# Editing a minibinder against a bacterial stress responsive A/B barrel domain protein

Target sequence: MVNHIVLLKVRANVRPEVVEGLFGELEALRDKIPGITSFTGGPYSGPEGINKGFTHGFIMRFSDAGARDVYMDHPEHEVVKVRLREVLEAGPESLVAFDFEG

Starting binder sequence: SELDKLKYLIEEGKLDEAAEVFLNLKKYFQPKLSLIKAAAENGGRIEEGKKLYEEYKQLKKLARELYRKMRKSGKYDKEILDIIEEFYQDV

This is the structural model for those sequences.
């Protein structure tokens, strides 16, 4: 089982419904790409305010590293990636990915 | 092909030319993502879609290699490096 954690800096002027829709598209990939075992995501809601500017996050879980690699190269992922990039702060630092087994 | 040209320029360390070819290829492929997606969903154009998809994956691989060489050279500013990194970055 592979845990794929992504943290995002969404621009302040983006309405919550836009991000909710994009996360819905990511979740729907479970029906299109084999090996996605779960998806959860949403806006930062912590009481401490130590999110370091990251406004949203999601966890996508895969059956194994091969399934994660298939997802990364899948056309459906690429379409969602481009659309997600359009709402993030400019630059590659607006996205952090952290993967671990378990 | 333009992908073969990009690969050659990266291997030869001709990074200015490689960056230009990369930017042109990015411009070519980004509007075609919907065709790539449709080919993945429909069996009727499997061969065309598979070829386009394989080329797109190769471009992502070459972009990562280009980024590493351009960054190591110390000659390129953040703007072009960010464009390349954002392109191959996954979600």
């Amino acid at each position: 089982m592979v845990n794929h954690i992504v943290l995002l800096k969404v621009r302040a002027n983006v309405r919550p419904e836009v991000v909710e829709g994009l996360f819905g598209e990511l979740e729907a990939l479970r029906d299109k790409i084999p090996g996605i075992t779960s998806f959860t995501g949403g806006p930062y809601s912590g009481p401490e305010g130590i999110n370091k500017g990251f406004t949203h996050g999601f966890i996508m879980r895969f059956s194994d590293a091969g399934a994660r690699d298939v997802y990364m190269d899948h056309p459906e992922h690429e379409v969602v990636k481009v659309r997600l990039r359009e709402v993030l702060e400019a630059g590659p630092e607006s996205l952090v990915a952290f993967d671990f087994e378990g | 092909s333009e992908l073969d040209k990009l690969k050659y320029l990266i291997e030869e360390g001709k990074l200015d030319e490689a960056a230009e070819v990369f930017l042109n290829l990015k411009k070519y492929f980004q509007p075609k993502l919907s065709l790539i997606k449709a080919a993945a969903e429909n069996g009727g154009r499997i061969e065309e879609g598979k070829k386009l998809y394989e080329e797109y994956k190769q471009l992502k691989k070459l972009a990562r290699e280009l980024y590493r060489k351009m960054r190591k050279s110390g000659k390129y500013d953040k703007e072009i490096l960010d464009i390349i990194e954002e392109f191959y970055q996954d979600v």

All structures and effects described here are computed predictions, and none comes from a binding measurement.

## Helices 2 and 3 around target Pro75

The first mutant, p.Lys37His in binder helix 2, leaves predicted binding about unchanged from the starting design, which stays the reference (the best design so far). Lys37 lies against target Glu76 and Val79, near the like charge of target Lys32. Histidine avoids that repulsion but keeps only the Val79 contact, so gain and loss may cancel.

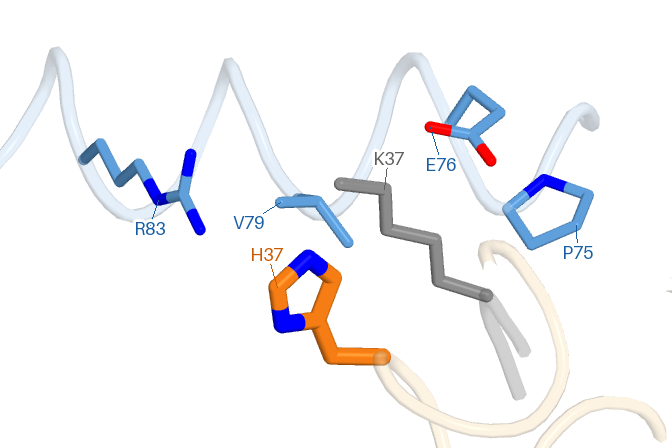
Binder p.Lys37His beside target Pro75, Glu76, Val79 and Arg83, with the old side chain gray, the new one orange and target residues blue. Here and below, any dashes link polar atoms that lie close in one sampled model; a bond that most other predictions lack is treated as absent in the text.

With p.Tyr53Asn + p.Tyr88Gln, predicted affinity stays about level, and neither edit is kept. Tyr53, in helix 3, covers target Asp73, His74 and Pro75 and hydrogen bonds to the Asp73 backbone, whereas asparagine reaches only Pro75. Position 88, in helix 4, just grazes target Lys81 either way. The contacts do not clearly explain why the lost packing is tolerated.

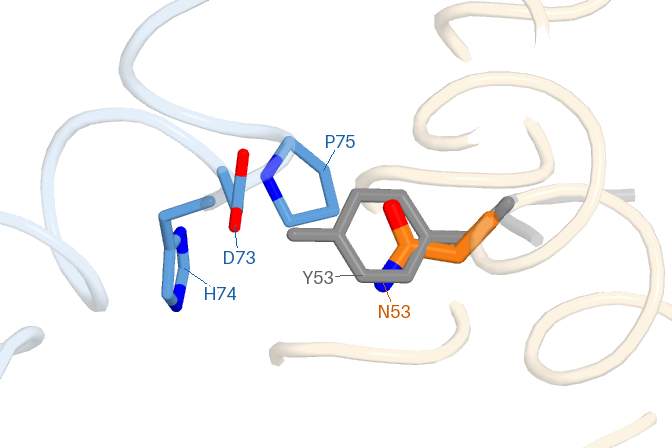
Binder p.Tyr53Asn with target Asp73, His74 and Pro75.

The mutant p.Tyr53Trp is a far better predicted binder and becomes the reference. Tryptophan still covers target Asp73, His74 and Pro75 and extends to Glu78, although this model lacks the hydrogen bond to Asp73. Elsewhere, the backbone of binder Glu86 gains a hydrogen bond to target Lys81. The broader indole ring probably buries more of the surface where this target helix begins.

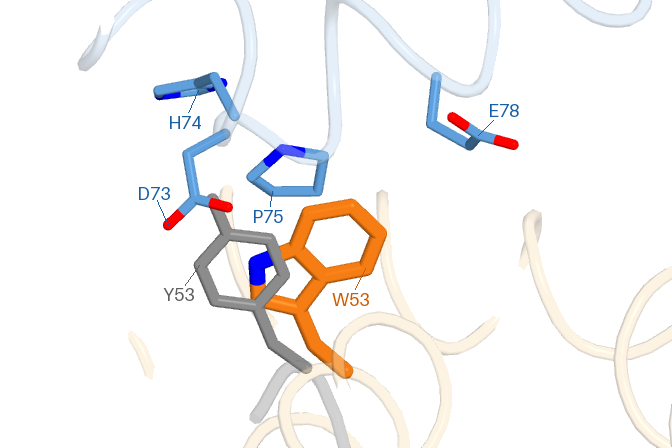
Binder p.Tyr53Trp with target Asp73, His74, Pro75 and Glu78.

## Helix 4, the tail and the charges of helix 2

Predicted affinity decreases sharply with p.Phe87Ala, and the reference keeps phenylalanine. Both residues hydrogen bond to target Lys81 through the backbone, but the mutant loses the neighboring bond from binder Glu86. Direct contacts explain little here; the ring may help hold the end of helix 4 in position.

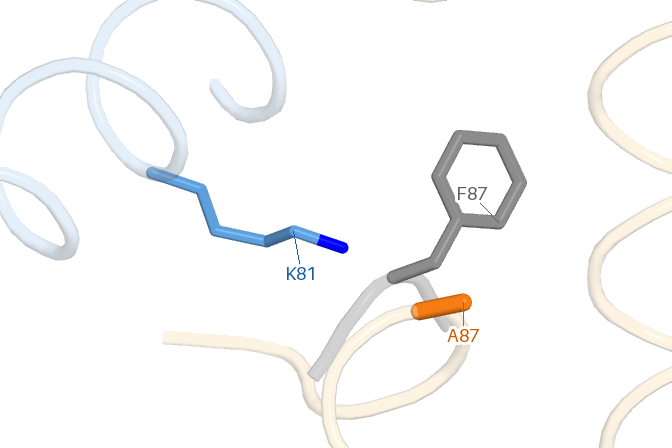
Binder p.Phe87Ala with target Lys81.

The pair p.Lys37Glu + p.Asp90Asn is predicted to strengthen binding, and both edits enter the reference. In the preceding reference, Lys37 forms a salt bridge with target Glu76 but sits near target Lys32. Glutamate pairs with target Arg83 instead and still touches Val79, though it now has Glu76 as a like-charged neighbor.

In the binder's C-terminal tail, Asn90 preserves the contacts with target Met72 and His77 while removing a negative charge near Glu78. Either edit could improve the charge match, and neither is tested alone.

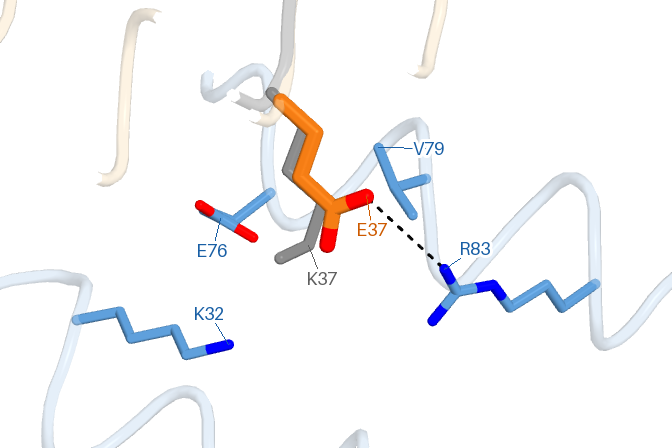
Binder p.Lys37Glu with target Lys32, Glu76, Val79 and Arg83.

The tail edit p.Gln89Leu gives a poorer predicted binder and is dropped. Glutamine hydrogen bonds to target Arg85 and the Pro92 backbone while resting against Pro92 and Leu95. Leucine retains only the Pro92 packing and the main-chain bond to target Lys81. This site appears to favor a side chain with a polar tip.

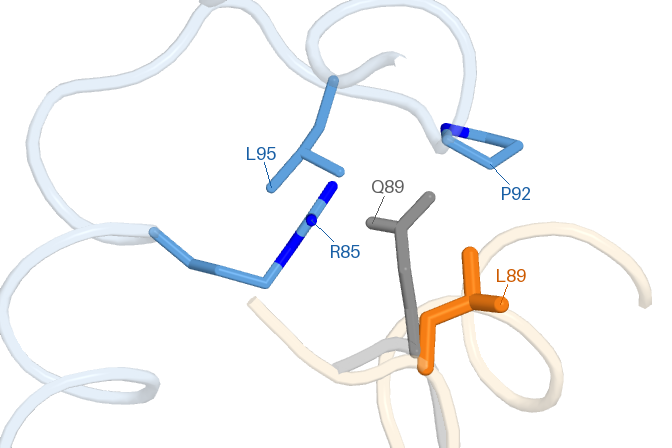
Binder p.Gln89Leu with target Arg85, Pro92 and Leu95.

Predicted binding is improved by p.Glu41Lys in helix 2, which is carried forward. Glu41 places a negative charge near target Glu76, whereas lysine packs against that residue. The unfavorable approach of binder Glu37 to Glu76 also disappears. No new salt bridge is seen, so relief of crowded negative charge is the likely benefit.

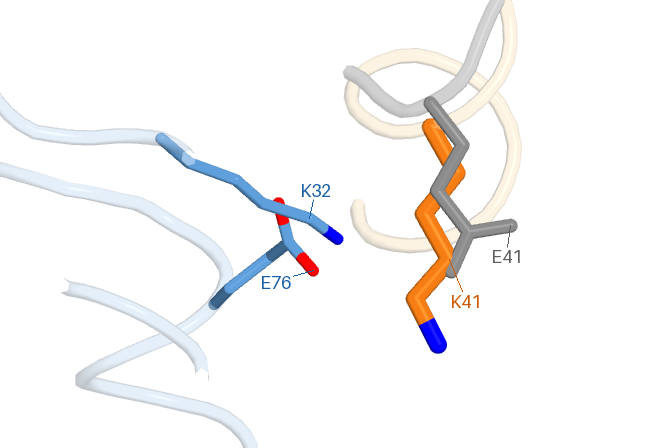
Binder p.Glu41Lys with target Lys32 and Glu76.

## The C-terminal region and the contact with target Glu78

At the binder's C terminus, p.Val91His is predicted to weaken binding greatly, so valine stays. Val91 nestles against target Lys81, Leu84 and Leu95, and its backbone hydrogen bonds to target His4, Tyr71 and His77. Histidine also reaches target Val6, but the His77 bond is lost, as is the contact of binder Asn90 with His77. The larger, more polar ring may push the tail out of place.

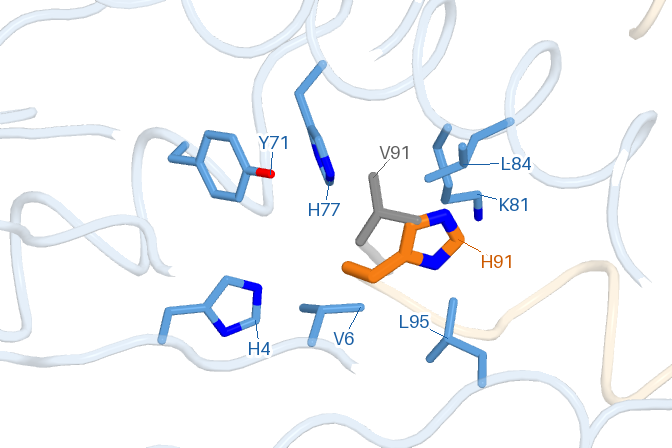
Binder p.Val91His with target His4, Val6, Tyr71, His77, Lys81, Leu84 and Leu95.

For p.Tyr56Trp in helix 3, predicted binding is essentially unchanged, and the reference stands. Each aromatic residue lies against target Glu78 and hydrogen bonds to it. The larger ring finds no additional partner here, unlike at position 53.

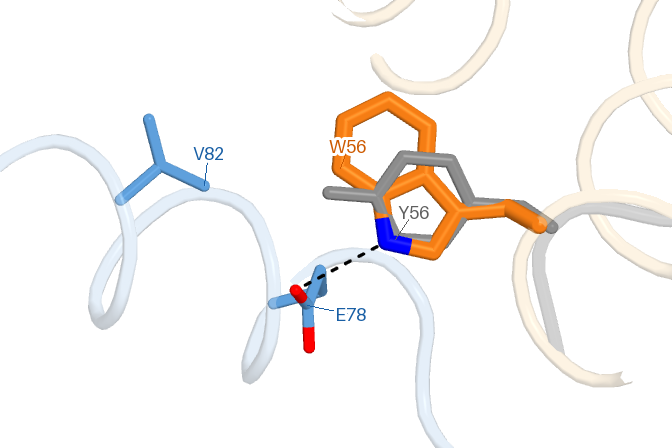
Binder p.Tyr56Trp with target Glu78 and Val82.

The mutant p.Glu86Gln + p.Gln89Phe is a much poorer predicted binder and is set aside. Gln86 still touches target Arg85, but gives up glutamate's salt bridge to it, the hydrogen bonds to Lys81 and Gly91, and the packing against Gly91 and Pro92. Phe89 trades glutamine's side-chain hydrogen bonds for packing along target Lys81, Arg85 and Leu88.

The binder also shifts on the target, and its Glu37 loses the salt bridge to target Arg83. Disrupting the polar network around Arg85 probably matters, but the effects of the two edits cannot be separated.

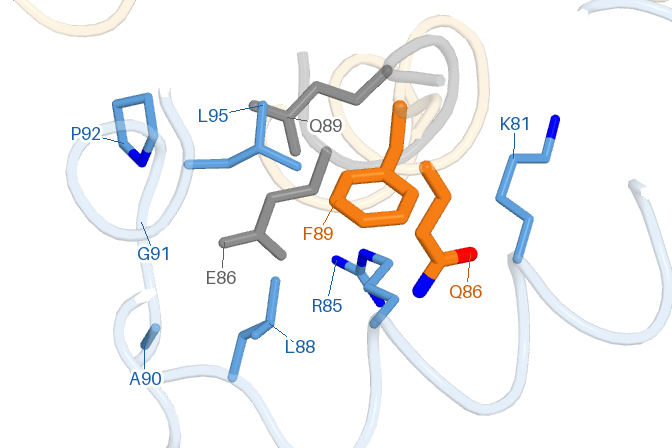
Binder p.Glu86Gln + p.Gln89Phe with target Lys81, Arg85, Leu88, Gly91, Pro92 and Leu95.

Predicted affinity hardly moves with p.Asn90Val, and asparagine is retained. Valine meets target Met72 and His77 just as asparagine does, suggesting that this tail position accepts a small neutral side chain, polar or not.

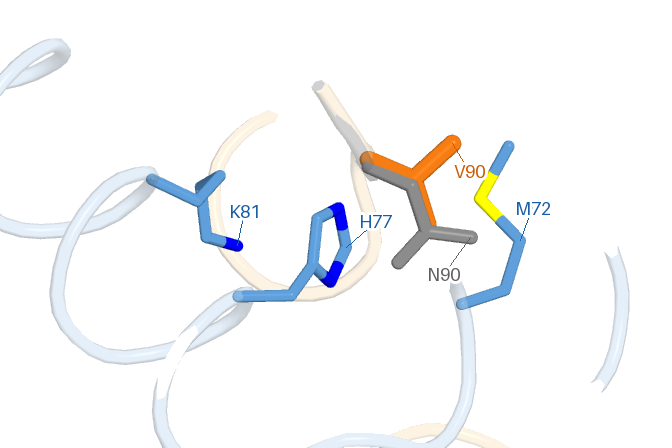
Binder p.Asn90Val with target Met72, His77 and Lys81.

With p.Glu85Asn in helix 4, predicted binding is reduced, and the edit is not kept. Both side chains touch target Pro92, so local contacts do not account for the decrease. Farther away, like charges draw together, binder Glu37 with target Glu76 and binder Lys41 with target Lys32, which may contribute.

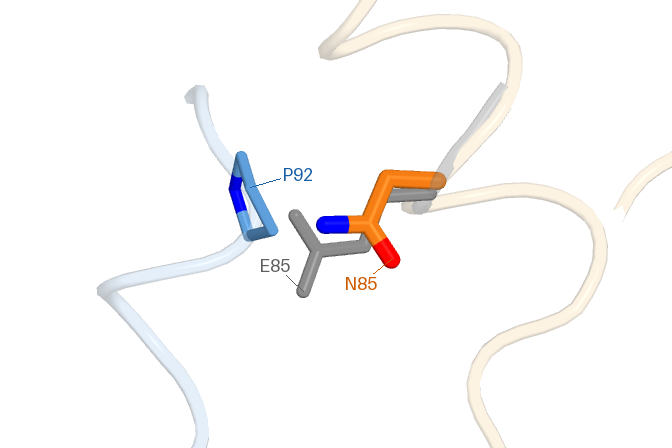
Binder p.Glu85Asn with target Pro92.

Shortening the terminal side chain with p.Val91Ala leaves predicted binding much the same, and the reference holds. Alanine loses contact with target Leu84 and Leu95 but preserves the backbone hydrogen bonds to His4, Tyr71 and His77. Taken with the histidine mutant, this suggests that seating the terminal backbone matters more than filling the pocket.

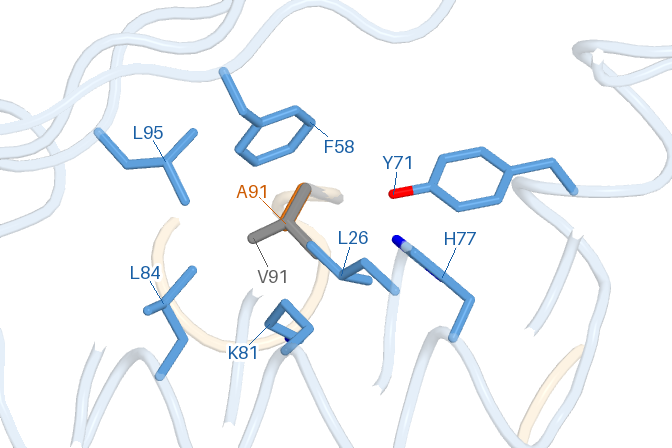
Binder p.Val91Ala with target residues including Tyr71, His77, Lys81, Leu84 and Leu95.

## Helices 2 and 3 along target Asp73 to Arg83

Predicted binding is strongly reduced by p.Leu33Tyr, so leucine remains. This helix 2 residue fits against target Glu78, Val79 and Val82. Tyrosine keeps those contacts and adds hydrogen bonds to the Glu78 and Val79 backbones. However, binder Lys41 leaves target Glu76, and binder Gln89 loses its bond to target Arg85. Accommodating the bulky ring may cost more elsewhere than its new bonds repay.

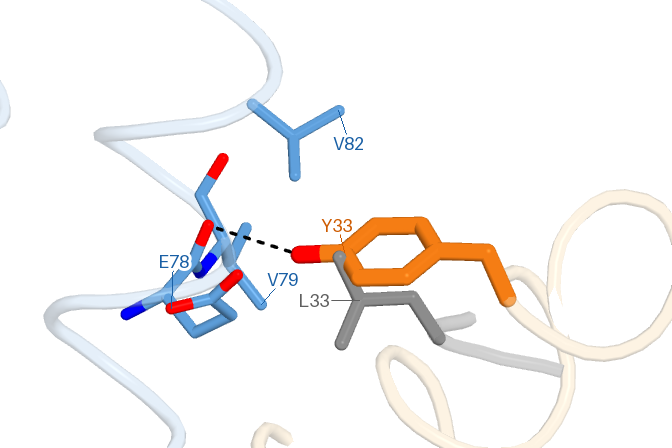
Binder p.Leu33Tyr with target Glu78, Val79 and Val82.

The edit p.Glu37Ile brings a large decrease in predicted affinity and is discarded. Isoleucine touches target Pro75 and Glu78 as well as Val79, but cannot form the salt bridge to Arg83. Binder Leu33 also parts from target Val82, and binder Trp53 from target Asp73. Lysine and histidine are tolerated in an earlier background without that bridge, so the branched, nonpolar side chain may itself disturb the fit.

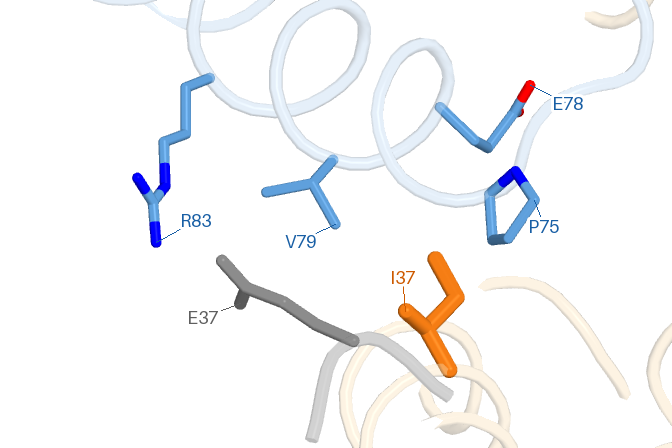
Binder p.Glu37Ile with target Pro75, Glu78, Val79 and Arg83.

The mutant p.Lys57Arg is about as good a predicted binder as the reference and does not replace it. Arginine keeps this helix 3 position against target Asp73 and adds a salt bridge. The cost of stripping water from the charges may offset their attraction.

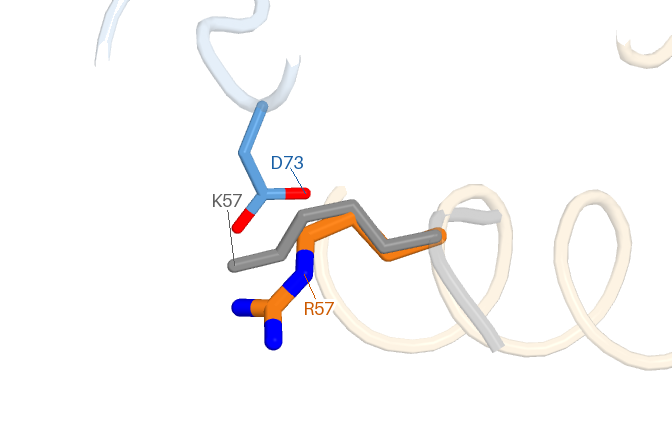
Binder p.Lys57Arg with target Asp73.

## The whole interface

The best design carries p.Lys37Glu + p.Glu41Lys + p.Tyr53Trp + p.Asp90Asn. It is a far better predicted binder than the starting design, and its interface is modelled with confidence.

Final binder sequence: SELDKLKYLIEEGKLDEAAEVFLNLKKYFQPKLSLIEAAAKNGGRIEEGKKLWEEYKQLKKLARELYRKMRKSGKYDKEILDIIEEFYQNV

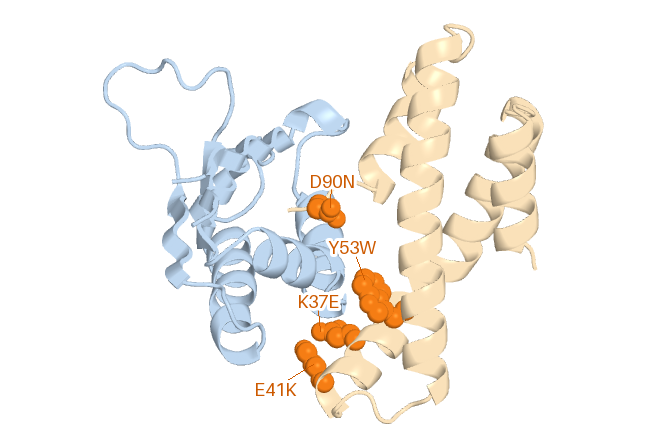
The final complex, with the target pale blue, the binder pale orange and side chains that differ from the start as orange spheres.

On helix 3, the predictions favor tryptophan at binder position 53, spread over target Asp73 to Pro75 and Glu78. Position 56 accepts tyrosine or tryptophan, and position 57 lysine or arginine. On helix 2 they favor leucine at 33 against target Val79 and Val82, glutamate at 37 facing target Arg83, and lysine rather than glutamate at 41 beside target Glu76.

In helix 4 and the tail, they favor keeping binder Glu85 and Phe87, along with the polar Glu86 and Gln89 around target Arg85. Small neutral residues suit position 90. Valine or alanine at 91 lets the backbone reach target His4, Tyr71 and His77.

The predictions argue against bulky rings at binder positions 33 and 91, nonpolar replacements at 37 and 89, and trimming Phe87 to alanine. An added local contact is a poor trade when it unsettles the rest of the interface.